# A helical minibinder against a HEPN domain-containing protein

The binder covers a largely helical face of a HEPN domain-containing protein from Sulfolobales: a ridge of aromatic side chains, with a charged patch at one end and a loop at the other.

Target sequence: MSFLKDRAEEFLDNARYDLSKGYYNLTLFNVEQFIQLYAKYILYLKSGDYPKTHNILDLLKNVQLLYGDRCDIKDFINKNRDFLYVIYFSYTQGRYFGTQFSKEDAERSINVAELFRDIGRCLIT

Starting binder, 63 residues: MDELERRVVEMAQKYGVDLDLIGEVVARAARIMRENGSVSNDDDDSEFMDAVETAAKRIVAQQ

Computed backbone of the complex, before any changes:
Amino acid sequence: MSFLKDRAEEFLDNARYDLSKGYYNLTLFNVEQFIQLYAKYILYLKSGDYPKTHNILDLLKNVQLLYGDRCDIKDFINKNRDFLYVIYFSYTQGRYFGTQFSKEDAERSINVAELFRDIGRCLIT
Amino acid sequence: MDELERRVVEMAQKYGVDLDLIGEVVARAARIMRENGSVSNDDDDSEFMDAVETAAKRIVAQQ
């Protein structure tokens, strides 16, 4: 099960690299993968299983339900709900090309990922 | 295909939006949600899907 955490961390590292290279669409793609896998990891730690969905909005809702409203998880979800949909759909962009993300979008996506990582560490301690 | 992705694709098709523009539909929907400033305590996707419909209509109107 540490596979989920290790792979999630690799995606976040890839996202940081992509941002540094100006690959903004790839940045959001890798952030989506990070959030998905890290959420599955912390759900697994609590309940021994996780939903088999790619929908990060559903995964984050499950994190809040299972761990309770601690470590600012509810505020994180509410404050970033609009952008979390953008991140979620960035994974599917290879099928539906039509958006070039800006540097600002990529930077915000990294900040969202880093904050979720910090929240997740808080929840599981 | 996740159910939310299906709902967005179906909404775009309802208004004749090119599937290559799904990313633009979502980006505009997110901006609409942010501009509205209200975030429901409701855990469903209804606010997002309303914004998706508005975005799809606007894209078509611009073409």

The target's Tyr85, Tyr88 and Phe89 form the ridge, Arg81, Asp82 and Arg108 the patch, and the stretch around Tyr96 to Phe101 the loop. All structures and binding effects here come from computation rather than measurement. Each variant is compared with its parent, the best design so far, and substitutions carry forward only where stated.

## The aromatic ridge and neighbouring loop

The first variant has alanine in place of Val9, which rests on the target's Tyr96, and arginine in place of Phe48, which lies against Tyr85 and Phe89. It ranks far worse, with no reliable binding mode. Forcing a charge against the ridge is a plausible cause, though the smaller residue 9 may contribute.

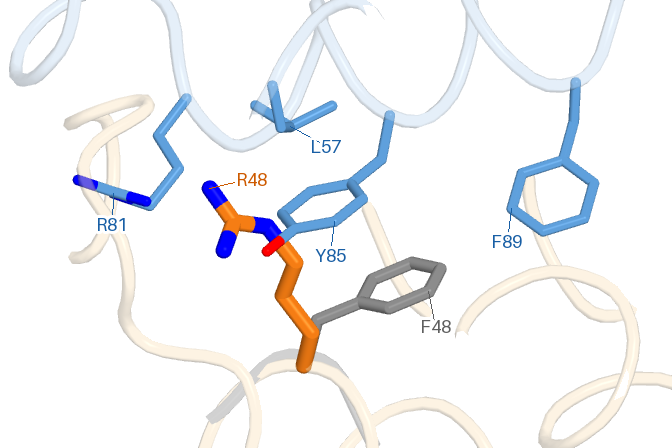
Arginine (orange) in place of Phe48 (gray), overlaid on the parent's pose, with target Leu57, Arg81, Tyr85 and Phe89 (blue). Dashes in these pictures mark polar contacts in a single prediction; some don't hold up in repeat predictions, and the text doesn't count them.

Next come leucine in place of Met11, which has no lasting target contact, and aspartate in place of Leu19, which grazes the target's Tyr96. The pair is predicted to be tolerated, without gain. Both positions stay peripheral, which probably explains the indifference.

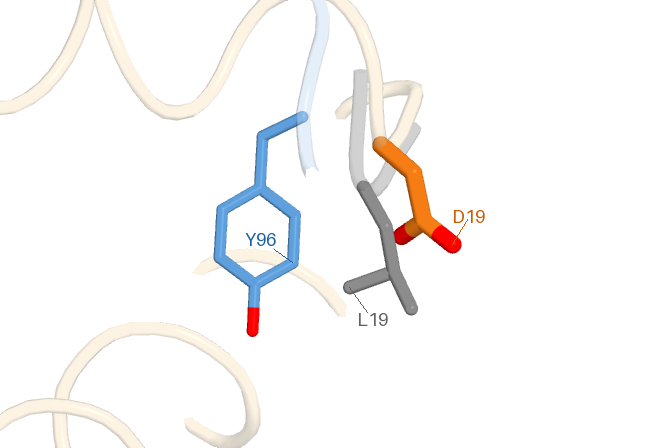
Aspartate in place of Leu19, near target Tyr96.

Tyrosine goes in place of Asp20, which skims the target's Tyr96, Phe97 and Gly98. This variant ranks better and becomes the parent. The tyrosine touches those residues just as lightly, so the contacts do not explain the gain.

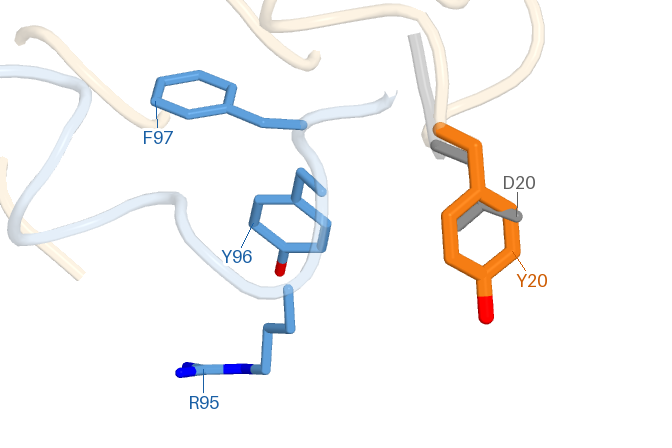
Tyrosine in place of Asp20, with target Arg95, Tyr96 and Phe97.

The binder's Leu4 nestles among all three ridge aromatics. Glutamine in its place is predicted to diminish binding sharply. It reaches the same rings, suggesting that a polar amide is poorly suited to this hydrophobic site. Farther away, the backbone hydrogen bond from Glu24 to the target's Thr99 disappears.

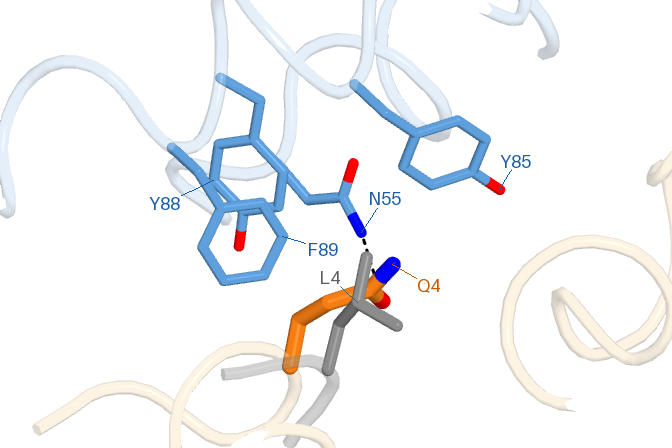
Glutamine in place of Leu4, with target Tyr85, Tyr88 and Phe89.

Valine goes in place of both Tyr20, at the edge of the target loop, and Met33, which lies across the target's Asp82 and Tyr85. The variant underperforms badly in silico. Val20 gains packing and a main-chain hydrogen bond with target Phe97, but Val33 hardly reaches Asp82. Losing methionine's length may be the cost, although neither change is tested alone.

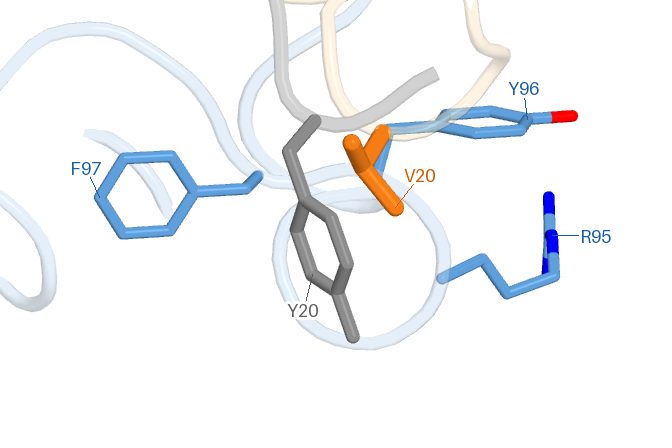
Valine in place of Tyr20, with target Arg95, Tyr96 and Phe97.

Leucine in place of Gly23 comes with glycine in place of Ser40. Gly23 only brushes the target's Tyr96 and Thr99, and Ser40 its Asn78 and Arg81. Together the substitutions are predicted to boost binding, and both are kept. Leu23 fits against target Phe89, Ser90, Thr99 and Phe101, while the Gly40 backbone hydrogen-bonds to Arg81. Filling the gap between ridge and loop could account for the gain, as could the new bond.

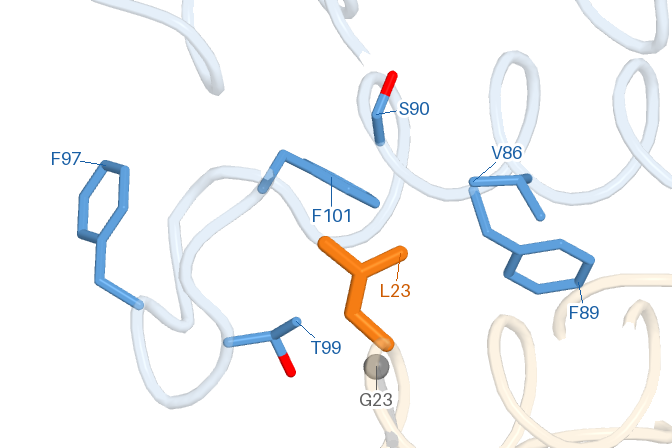
Leucine in place of Gly23, with target Phe89, Ser90, Thr99 and Phe101.

## The periphery and the charged patch

Glutamine in place of Arg58 alters a third-helix position with no persistent target contact. The ranking is essentially unchanged, presumably because glutamine also stays clear of the interface.

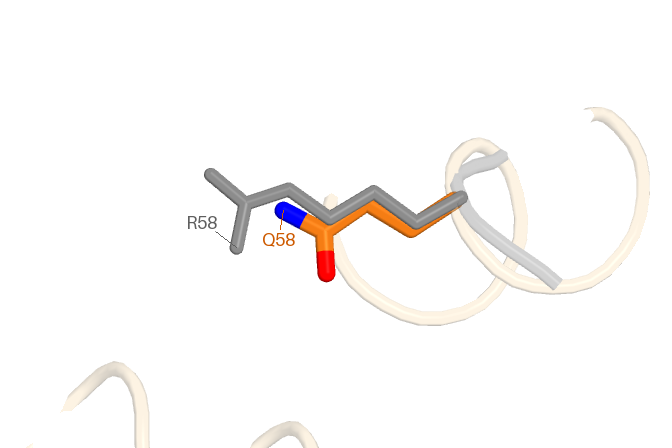
Glutamine in place of Arg58, with no target residue near enough to draw.

The binder's Asp2 hydrogen-bonds to target Thr53 and Tyr88, and Glu24 makes its backbone bond to Thr99. With isoleucine in place of Asp2 and leucine in place of Glu24, the design is expected to be a much weaker binder. Ile2 leans on Tyr88 and Tyr91 without those hydrogen bonds, whereas Leu24 retains the backbone bond. Removing either carboxylate could be responsible.

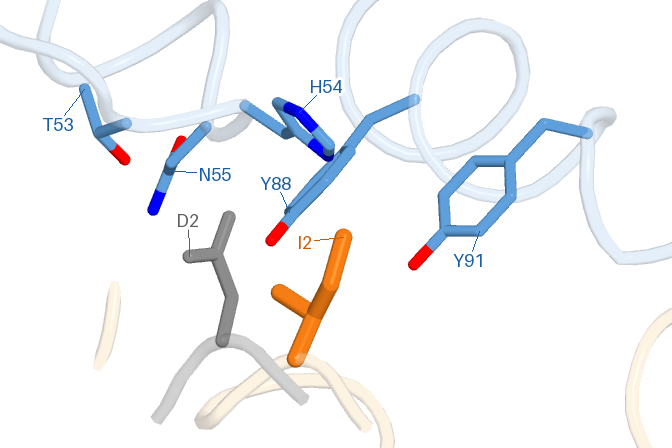
Isoleucine in place of Asp2, with target Thr53, Tyr88 and Tyr91.

Tyrosine in place of Ala30, which sits against the target's Asp82, ranks worse. Yet the ring contacts Asp82, Phe83 and Val86 and hydrogen-bonds to Arg108. The binder's Val26 loses touch with target Tyr85, so the added bulk may disturb how the second helix sits.

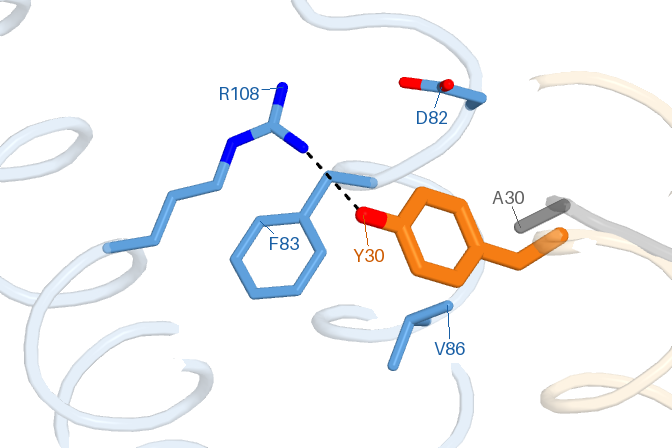
Tyrosine in place of Ala30, with target Asp82, Phe83, Val86 and Arg108.

Another variant has isoleucine in place of Leu19, just within reach of target Tyr96, and phenylalanine in place of Met33, which covers Asp82 and Tyr85. It ranks about level with the parent. Ile19 settles onto Tyr96 and Phe33 adds Arg81, but the binder's Val26 loses Tyr85 and Val86. Gains and losses may cancel.

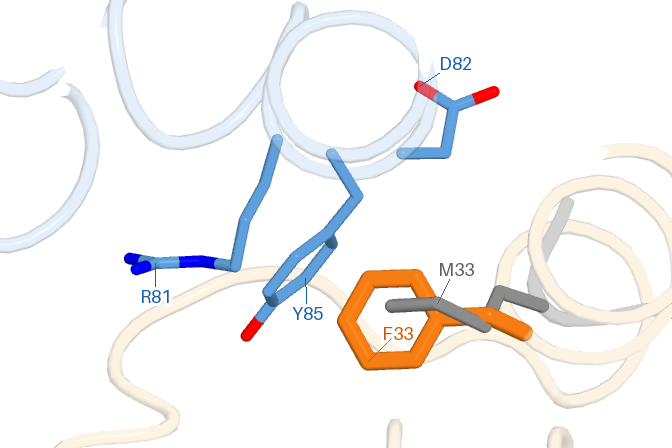
Phenylalanine in place of Met33, with target Arg81, Asp82 and Tyr85.

Lysine goes in place of Ala30, beside target Asp82, and histidine in place of Arg34, which lies near the similarly charged target Arg108. The combination is predicted to be severely damaging, and no dependable complex emerges. Crowding at position 30 would fit the tyrosine result, but the histidine's effect cannot be separated.

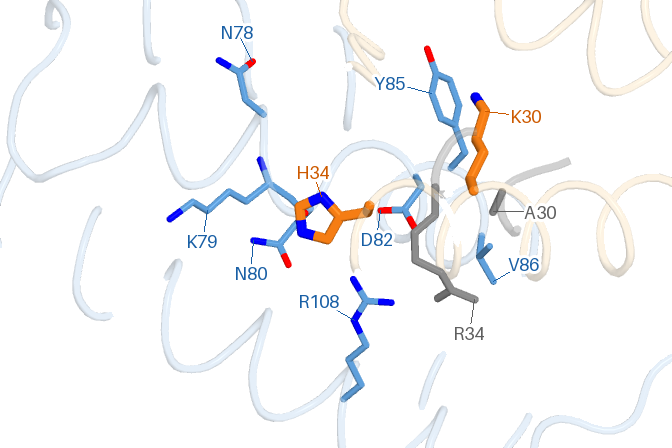
Lysine and histidine in place of Ala30 and Arg34, overlaid on the parent's pose, near target Asp82 and Arg108.

## The second helix against the target loop

In the current parent, Tyr20 rests on the target's Tyr96. Histidine in its place makes little difference to the ranking. The new ring contacts Phe97 instead, suggesting that this edge accommodates more than one aromatic arrangement.

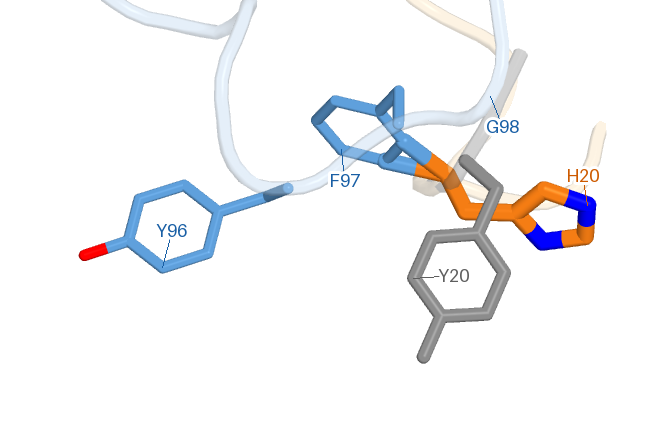
Histidine in place of Tyr20, with target Tyr96, Phe97 and Gly98.

Methionine in place of Glu24, the backbone partner of target Thr99, underperforms by a wide margin in silico. The binder shifts, the hydrogen bond goes, Met24 merely grazes target Asp105, and Leu4 leaves target Tyr88. Glutamate may help set the binder's position, though a backbone contact alone does not explain why the side chain matters.

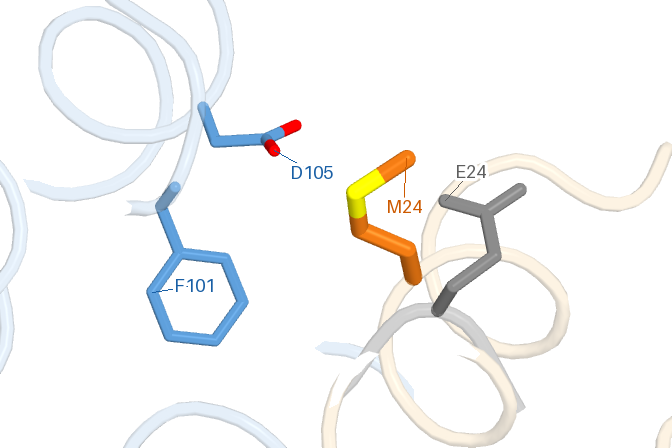
Methionine in place of Glu24, with the parent overlaid on the new pose, near target Phe101 and Asp105.

## The ridge and its flanks

The binder's Leu4 meets all three ridge rings, while Val26 contacts target Tyr85, Val86 and Phe89. Phenylalanine in place of Leu4, with leucine in place of Val26, ranks far worse. The binder can no longer be placed convincingly, perhaps because one or both larger side chains overfill the centre.

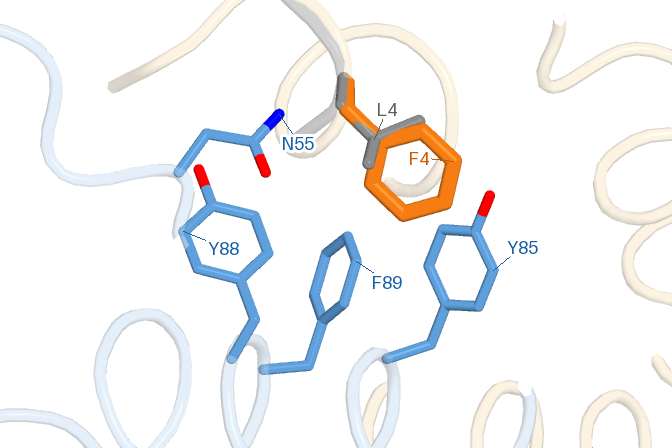
Phenylalanine in place of Leu4, overlaid on the parent's pose, with target Tyr85, Tyr88 and Phe89.

Asparagine goes in place of Asp2, the partner of target Thr53 and Tyr88, and histidine in place of Phe48, which abuts Tyr85 and Phe89. Binding is predicted to diminish greatly, and the docking becomes uncertain. The shapes change only modestly, so the lost charge or the more polar ring may be to blame.

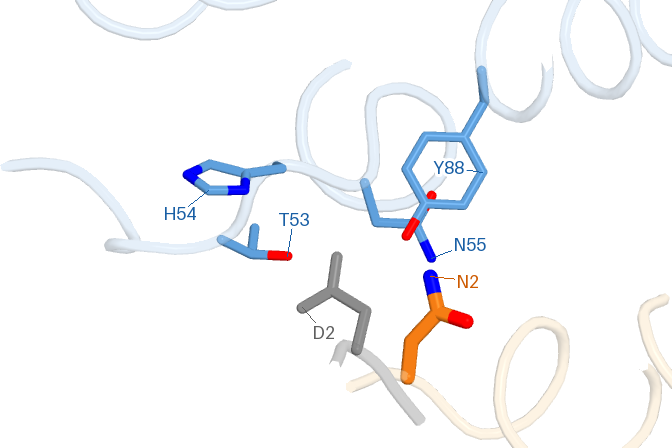
Asparagine in place of Asp2, overlaid on the parent's pose, with target Thr53, His54, Asn55 and Tyr88.

Leucine in place of Glu24, at target Thr99, is now paired with tyrosine in place of Phe48, at Tyr85 and Phe89. A far weaker binder is expected, with no trustworthy pose. The extra hydroxyl may be hard to bury, but the methionine variant suggests that losing Glu24 could suffice.

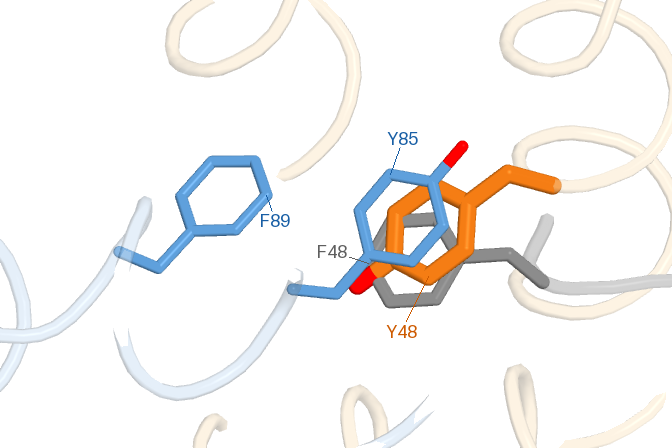
Tyrosine in place of Phe48, with target Tyr85 and Phe89.

Valine in place of Ala27 accompanies leucine in place of Val39. Ala27 scarcely reaches the target's Val86, and Val39 its Asn78 and Lys79. This variant outperforms the parent in silico and replaces it. Val27 meets target Phe101, while Leu39 lies against Asp82 and makes a backbone hydrogen bond to Arg81. Either modest enlargement may use room left at the flanks.

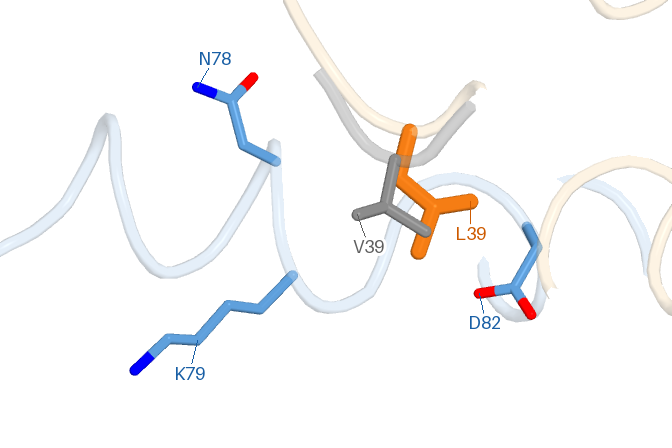
Leucine in place of Val39, with target Asn78, Lys79 and Asp82.

Isoleucine goes in place of Leu4, on the ridge, and glutamate in place of Leu19, which skirts target Gln93 and Tyr96. The pair is predicted to be tolerated but brings no advantage. Ile4 retains only Tyr88 of the three rings, and Glu19 rests on Tyr96. An aliphatic residue of leucine's size seems acceptable at position 4, at least in this pairing.

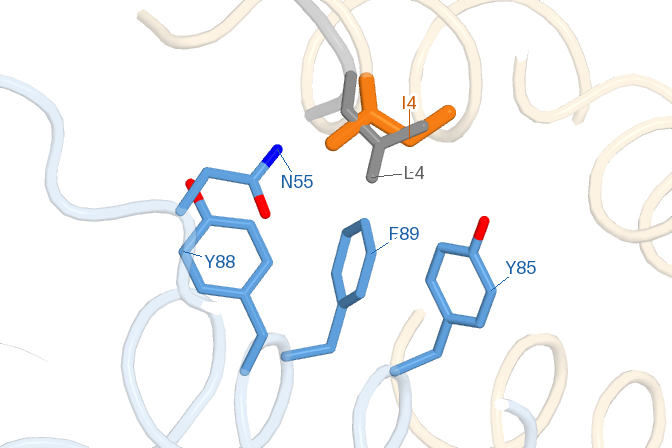
Isoleucine in place of Leu4, with target Tyr85, Tyr88 and Phe89.

## The whole interface

The best design carries Tyr20, Leu23, Val27, Leu39 and Gly40. It ranks far better than the start, and its interface is predicted with confidence.

Final sequence: MDELERRVVEMAQKYGVDLYLILEVVVRAARIMRENGSLGNDDDDSEFMDAVETAAKRIVAQQ

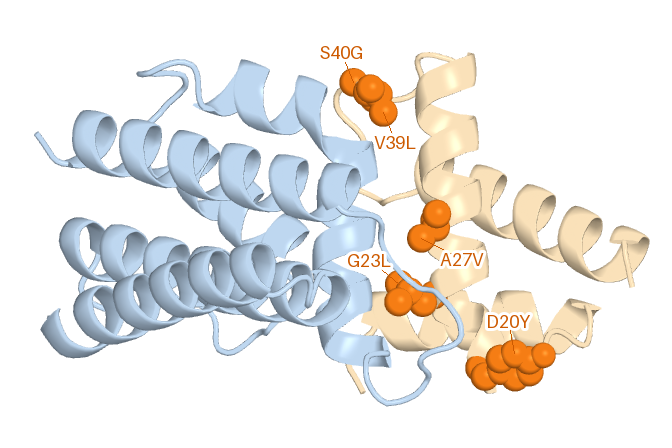
The final complex, with the target pale blue, the binder pale orange and side chains that differ from the start as orange spheres.

The predictions favor a closely fitted hydrophobic cover for the target's aromatic ridge, supplied by the binder's Leu4, Val8, Val26 and Phe48. They favor extending it with medium aliphatic residues at 23 and 27, toward target Phe101, and holding Arg81 with the backbone of Leu39 and Gly40, although these gains come in pairs. Opposite target Asp82, they prefer a small residue at 30 and apparently a large hydrophobic one at 33. An aromatic ring suits position 20, while 11, 19 and 58 accept the changes tried.

The predictions also favor keeping the acidic Glu24 and, less certainly, Asp2, which hydrogen-bond to target Thr99 and Tyr88 respectively. They argue against a polar amide at 4, bulk at 30 and hydrophobic replacements at 24, and, from paired substitutions only, against enlarging 4 and 26 or making 48 more polar.